The target is the Helitron helicase-like domain-containing protein from Araneus ventricosus.

Target sequence: MAILRKLGKPDLFLTFICNPSWSEILNCMEGVQRPEDRPDIIIHVFNMKLKELLEDICKHGIFGTVLAYIYVIEFQKRGLPHAHILLTLDSESKKFVQKIILTSL

Starting minibinder: DDNIVNLGLEIGPPGDKPSKVSLDLVVNKKDPKGAKRVAEGTTEVDGETVHIVAEVEKLSKNKFKITVTLEDEDGETLKIPLQIEV

Folding the sequences together gives this model.
């Protein structure tokens, strides 16, 4: 059985971008430091926030029942982290999410 | 180096141990428009090998298209288009 066919095609594509002005980042700055001076703090807080988002999606079901996910985290030396999240939803959740997409953006 | 973008991929059904792979992509602003570069890796999902190929194409001065292709042992593919700005 082909594993990619078993997991299904993604239904939803999300992008989550690090905000350098998050209080969790700014509160860790010392003296005249700026977020770009502390990529270690940026990465740590981004991963914490991403974990919370993934729990909201997968455990709390804000988009319904997730059958499978793929996420791609991109890191750049001089840029903010981005997470690209692809979700495969069950049939009922897919119908619900398609209605939401039509009424937003 | 300023020309490296790291992609960390995670794949799984929720609740299972995720499959992970990391790729380093060369993203050079000095490349000519249309230049292409490739990075590859593998991971295992439910005991099946999945091959991952990331192809970077320069679109404009600061913009690049990344196409991530996943392929399983039976030849099924999934393509993930990303666009990044550096």
């Amino acid at each position: 059985m082909a594993i990619l066919r078993k997991l299904g095609k993604p239904d939803l594509f999300l992008t989550f971008i690090c905000n350098p002005s998050w209080s969790e980042i700014l509160n860790c700055m010392e003296g005249v430091q700026r977020p770009e001076d502390r990529p270690d703090i940026i990465i740590h807080v981004f991963n914490m926030k991403l974990k919370e988002l993934l729990e909201d999606i997968c455990k709390h079901g804000i988009f319904g029942t997730v059958l499978a996910y793929i996420y791609v985290i991109e890191f750049q030396k001089r840029g903010l982290p981005h997470a690209h999240i692809l979700l495969t939803l069950d049939s009922e959740s897919k119908k619900f999410v398609q209605k939401i997409i039509l009424t937003s953006l | 180096d300023d020309n490296i973008v790291n992609l960390g991929l995670e794949i799984g059904p929720p609740g299972d141990k995720p499959s992970k792979v990391s790729l380093d992509l060369v993203v050079n602003k000095k490349d000519p428009k249309g230049a292409k570069r490739v990075a590859e890796g593998t991971t295992e999902v439910d005991g099946e090998t999945v091959h991952i190929v990331a192809e970077v194409e320069k679109l404009s001065k600061n913009k690049f298209k990344i196409t991530v292709t996943l392929e399983d042992e039976d030849g099924e593919t999934l393509k993930i288009p990303l666009q990044i700005e550096v």

All structures and binding effects described here are computed predictions, and nothing has been measured.

## Mutant 1: P14E/V50T/I84A

Binder loop residue P14 rests against target C58, V66 and Y69, while V50 grazes target I3 and I84 grazes target E74 and Q76. Relative to the starting design, predicted binding is sharply reduced. No reliable bound arrangement emerges. A charge against the largely nonpolar patch around P14 may be costly, but the three effects cannot be separated here.

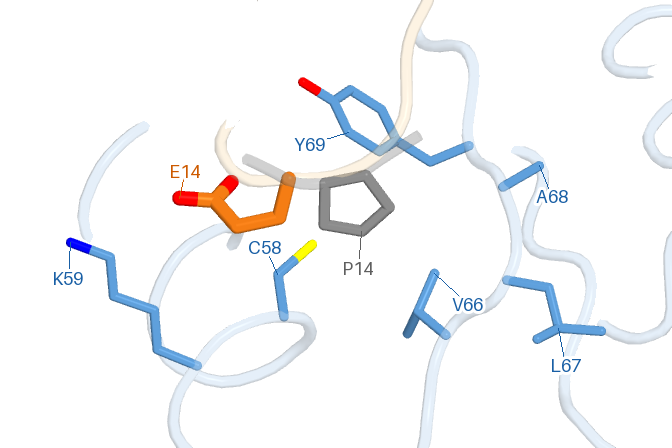
P14E near target C58, V66 and Y69, with the old side chain gray, the new one orange and target residues blue. Only one of the repeated predictions is pictured each time, with dashes for its possible hydrogen bonds; the text follows the consensus of the predictions, so the two can differ.

## Mutant 2: V86F

The binder's last residue, V86, makes only marginal contact with target Q76. Phenylalanine here is disfavored by the calculation. The ring lies against Q76, but binder V5 loses its contact with that residue, suggesting that the added bulk displaces a more useful interaction.

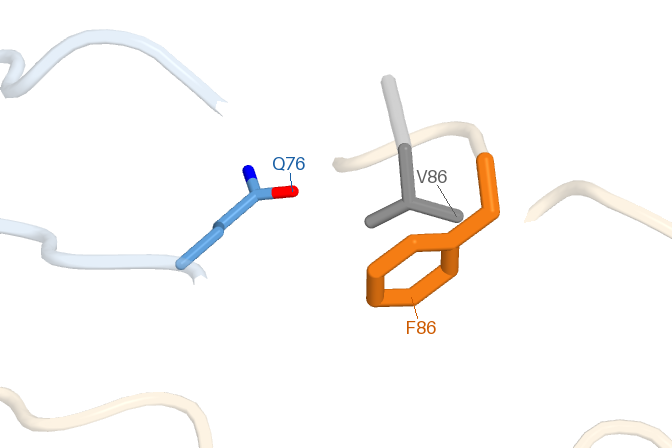
V86F beside target Q76.

## Mutant 3: I84A

This mutant shortens only I84, which sits on binder strand 6 and brushes target E74 and Q76. Predicted binding is reduced. Alanine keeps those faint contacts, while others shift, including the loss of binder E10's hydrogen bond to target Y69. Isoleucine may support the strand better, as β-branched residues often do.

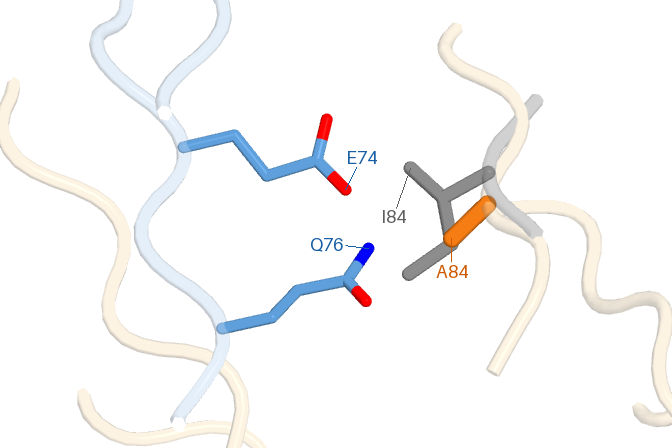
I84A near target E74 and Q76.

## Mutant 4: D2Y

Near the binder's N-terminus, D2 forms salt bridges with target K77 and R78. The substitution is predicted to destabilize the complex. Tyrosine finds no lasting partner on the target, so the lost charge pairing is the likely cost.

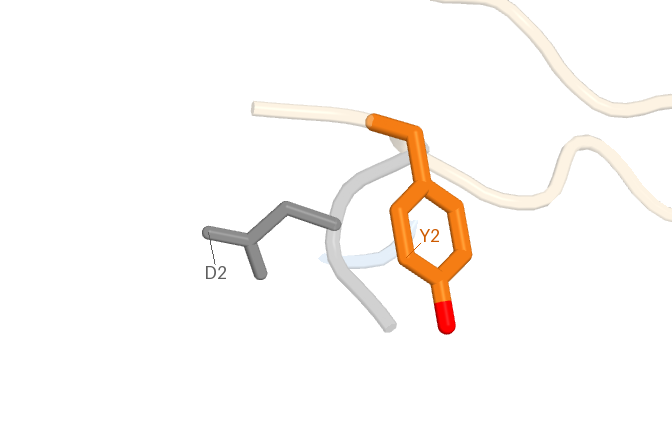
D2Y, with the old binder overlaid on the new pose and no target residue close enough to draw.

## Mutant 5: G8D

G8, in binder strand 1, shares a backbone hydrogen bond with target I73. With aspartate, predicted binding is improved, and this mutant becomes the incumbent. The backbone bond persists, and binder L70 and L82 gain contacts with target L4 and F13, respectively, although polar links to target K77 and Y71 disappear. Replacing a flexible glycine may steady the paired strand.

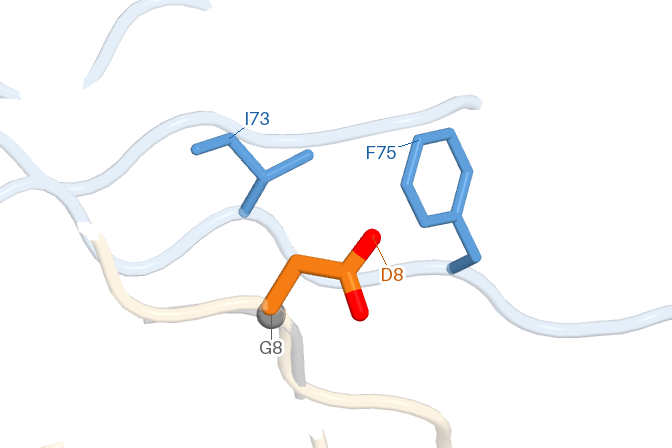
G8D beside target I73 and F75.

## Mutant 6: I11P

Further along strand 1, binder I11 leans on target I70. Proline is strongly disfavored by the calculation. It still reaches I70, but contacts rearrange elsewhere, and binder D46 loses its salt bridge to target K6. Proline restricts the backbone and lacks an amide hydrogen, so it probably distorts the strand.

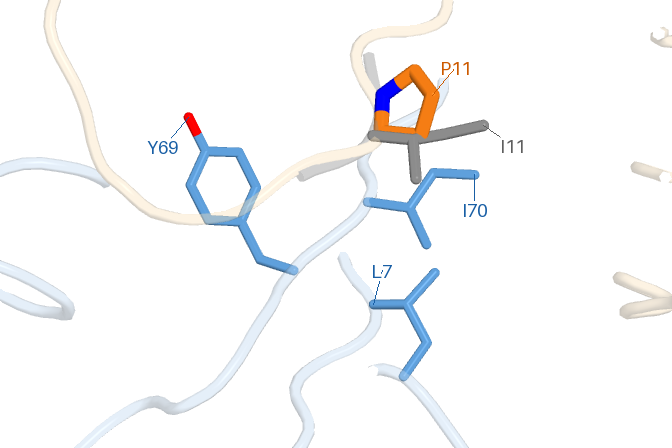
I11P among target L7, Y69 and I70.

## Mutant 7: L7I

Binder L7, also in strand 1, contacts target V72 and E74. Exchanging it for its isomer reduces predicted binding. Isoleucine retains E74 but loses V72, and binder I80 and L82 lose contact with target I70 and F13, respectively. Branching closer to the backbone seems to fit this surface less well.

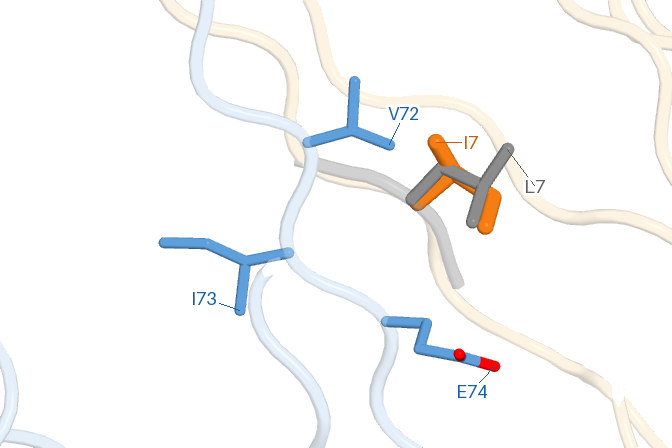
L7I beside target V72, I73 and E74.

## Mutant 8: I4L/D72E/I80Y

Binder I4 skims target F75, Q76 and K77, and I80 meets target I70 and L86. D72, on binder strand 5, nestles against target A2, I3 and L4 and hydrogen-bonds to the backbone of the last two. The combination is predicted to destabilize the complex severely. The binder can no longer be placed with confidence. A longer glutamate could misalign the hydrogen bonds, or tyrosine could crowd its site, but no substitution is tested alone.

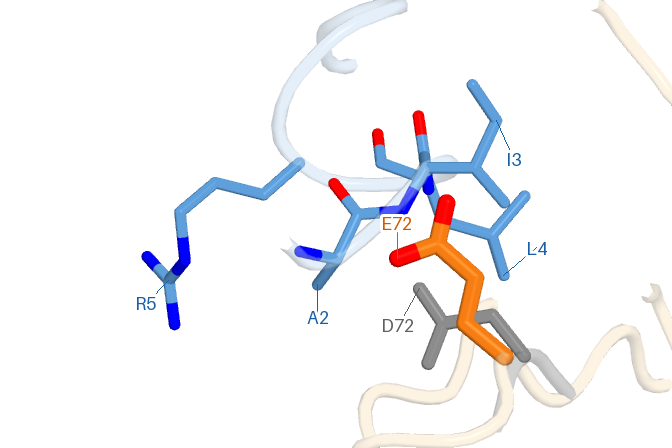
D72E near target A2, I3, L4 and R5, with the mutant overlaid on the earlier design's pose.

## Mutant 9: V86Y

Tyrosine replaces binder V86, at the fringe of target Q76. Predicted binding is reduced. The new side chain contacts and hydrogen-bonds to Q76, but binder V5 and E85 both lose their hold on that residue. As with phenylalanine, a large ring appears to gain its contact at the expense of others.

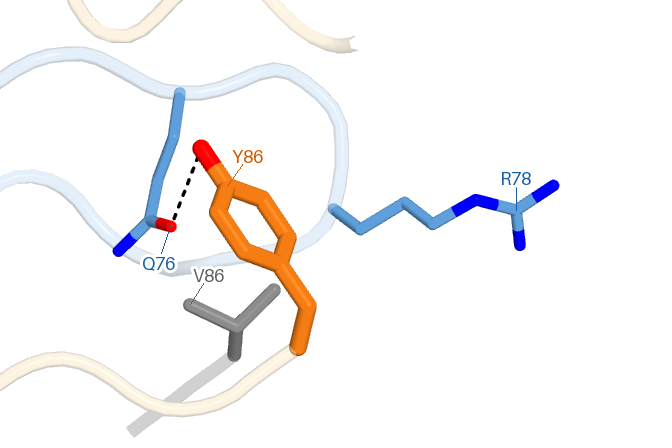
V86Y near target Q76 and R78.

## Mutant 10: D74G

Binder loop residue D74 touches target A2 and hydrogen-bonds to its backbone. Removing the side chain leaves predicted binding essentially unchanged, and the incumbent keeps aspartate. Glycine only grazes target M1 and A2, while binder E48 picks up contact with A2 and may compensate.

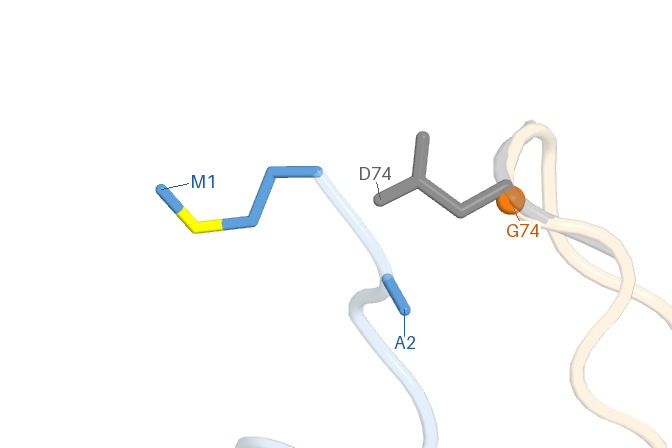
D74G beside target M1 and A2.

## Mutant 11: V5P

Early in strand 1, binder V5 lies against target Q76. The calculation strongly disfavors proline here and yields no dependable bound structure. As at position 11, proline probably disrupts the backbone geometry needed to pair with the target strand.

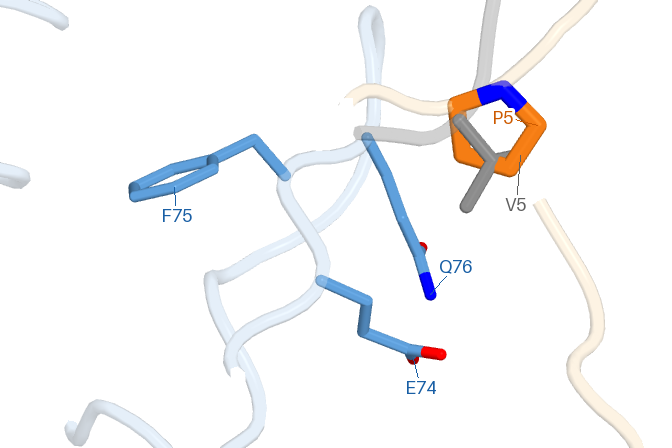
V5P near target E74, F75 and Q76.

## Mutant 12: D8R

This substitution reverses the charge of binder D8, whose backbone pairs with target I73. Predicted binding is greatly reduced. The pairing survives, but the binder loses contacts with target A2 and F13 and a hydrogen bond to Q76. Simply replacing glycine therefore seems insufficient at this position. Size or charge may matter, though the local contacts do not show why.

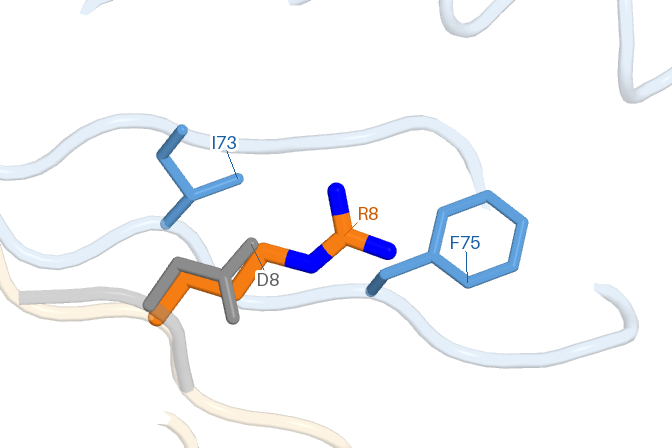
D8R beside target I73 and F75.

## Mutant 13: P13F

In the loop after strand 1, binder P13 scarcely reaches target L67, A68 and Y69. Phenylalanine is predicted to stabilize the complex and joins G8D in the incumbent. Its ring contacts target A68 and the helix residues I3, K6 and L7, and binder I11 now also meets target L7. The ring likely fills a mostly hydrophobic space between the target's helix and strand.

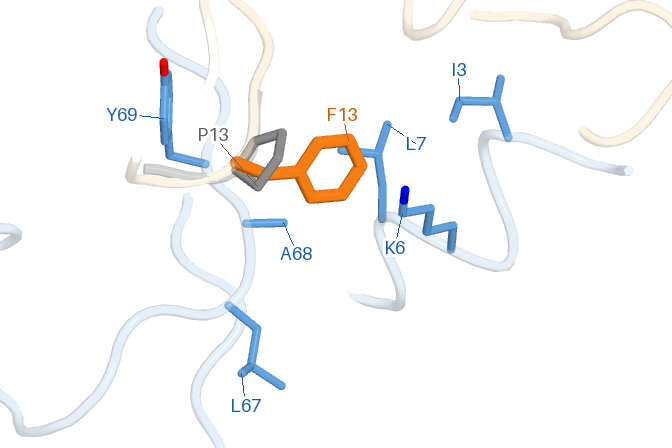
P13F among target I3, K6, L7, L67, A68 and Y69.

## Mutant 14: N6K

Binder N6, in strand 1, makes a backbone hydrogen bond with target F75. With lysine, predicted binding is about the same, so the incumbent stands. The bond remains and no contact is added, consistent with an interaction that depends mainly on the backbone.

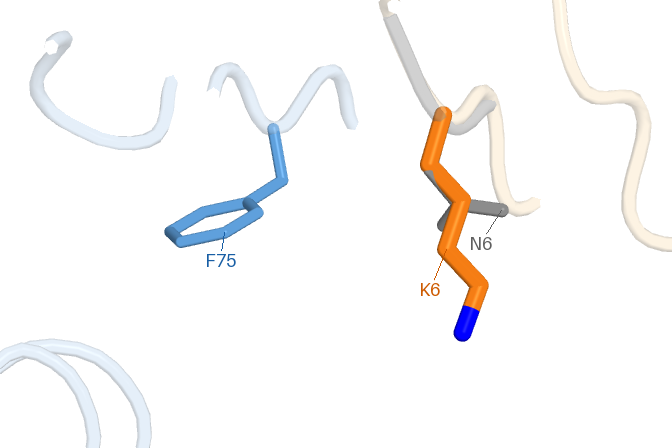
N6K beside target F75.

## Mutant 15: N6K/E10Y/V86T

Binder N6 and E10 pair with the backbone of target F75 and Y71, respectively. E10 also rests against Y71, and binder V86 lightly touches target Q76. Together the substitutions are favored by the calculation, and all three enter the incumbent.

Both backbone bonds persist. Binder K6 now lies against F75, Y10 spans target Y71 and I73, and T86 stays peripheral. Binder D2 also forms a salt bridge with target R78, and P18 meets target Y69. Tyrosine's broader coverage of a nonpolar surface is a plausible contributor, since N6K alone is neutral, but neither E10Y nor V86T is isolated.

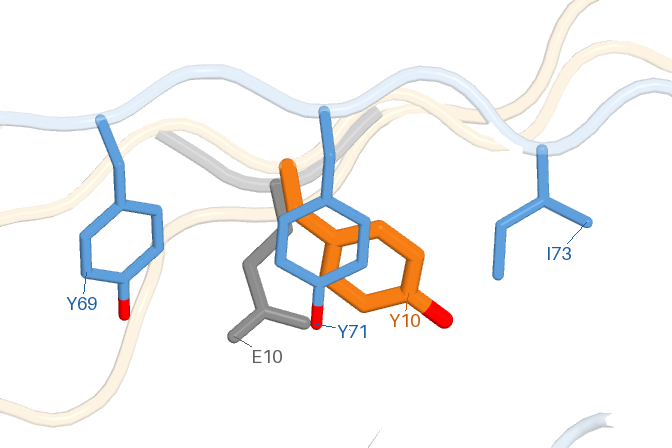
E10Y near target Y69, Y71 and I73.

## Mutant 16: I80V

On strand 6, binder I80 contacts target I70 and L86. Trimming it by one carbon leaves predicted binding effectively unchanged, and the substitution is not kept. Valine holds L86 but loses I70, a loss perhaps offset by new contact between binder L82 and target V72.

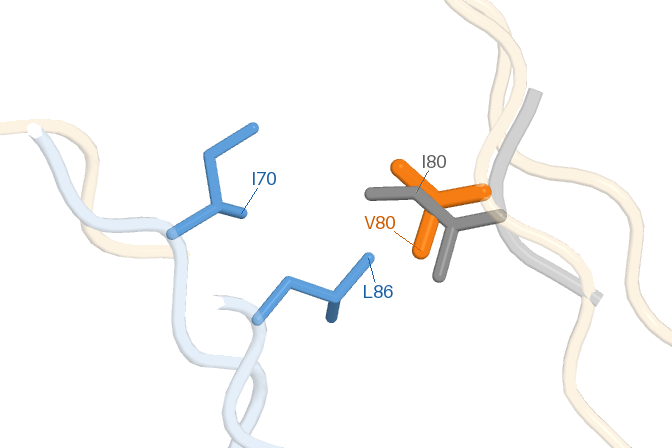
I80V near target I70 and L86.

## Mutant 17: L9R

Binder L9 projects from strand 1 onto target I70 and V72. Arginine is predicted to destabilize the complex greatly. No convincing binding mode remains, probably because a charged group is costly to bury against these hydrophobic side chains.

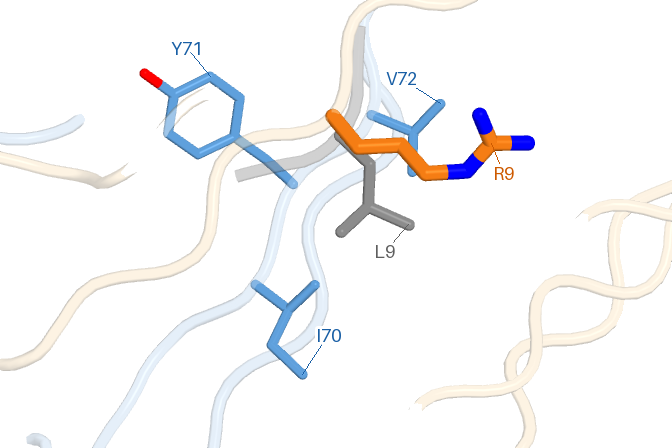
L9R beside target I70, Y71 and V72.

## Final design

The best design carries N6K/G8D/E10Y/P13F/V86T. Its predicted binding is greatly improved over the start, and its interface is modelled with confidence.

Final sequence: DDNIVKLDLYIGFPGDKPSKVSLDLVVNKKDPKGAKRVAEGTTEVDGETVHIVAEVEKLSKNKFKITVTLEDEDGETLKIPLQIET

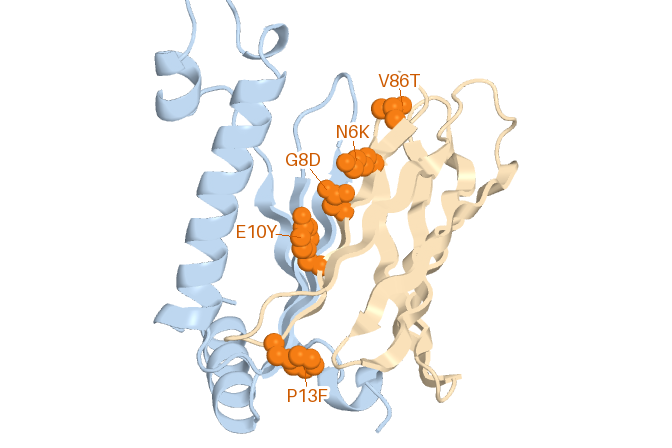
The final complex, with the target pale blue, the binder pale orange and side chains that differ from the start as orange spheres.

## What the target wants

The predictions favor a regular binder strand that pairs through positions 6, 8, 10 and 12 with the backbone of target F75, I73, Y71 and Y69. One face is hydrophobic, with binder L7, L9 and I11 covering target V72 and I70. On the other, aspartate is the best residue tried at position 8, and tyrosine at 10 belongs to a favored combination. Just beyond the strand, phenylalanine at 13 is favored, reaching the target's N-terminal helix.

Around this core, the modelled interface uses acidic binder residues: D2 pairs with target R78, D46 and E76 pair with target K6 and R5, and D72 hydrogen-bonds to the backbone of target I3 and L4. Of these, only D2 is tested alone. Binder positions 6, 74 and 80 tolerate lysine, glycine and valine, respectively.

In the binder, the predictions argue against proline at 5 or 11, arginine at 8 or 9, isoleucine at 7, tyrosine at 2, alanine at 84 and aromatic rings at 86. Keeping binder P14 and D72 is prudent, although each is changed only within a strongly disfavored combination.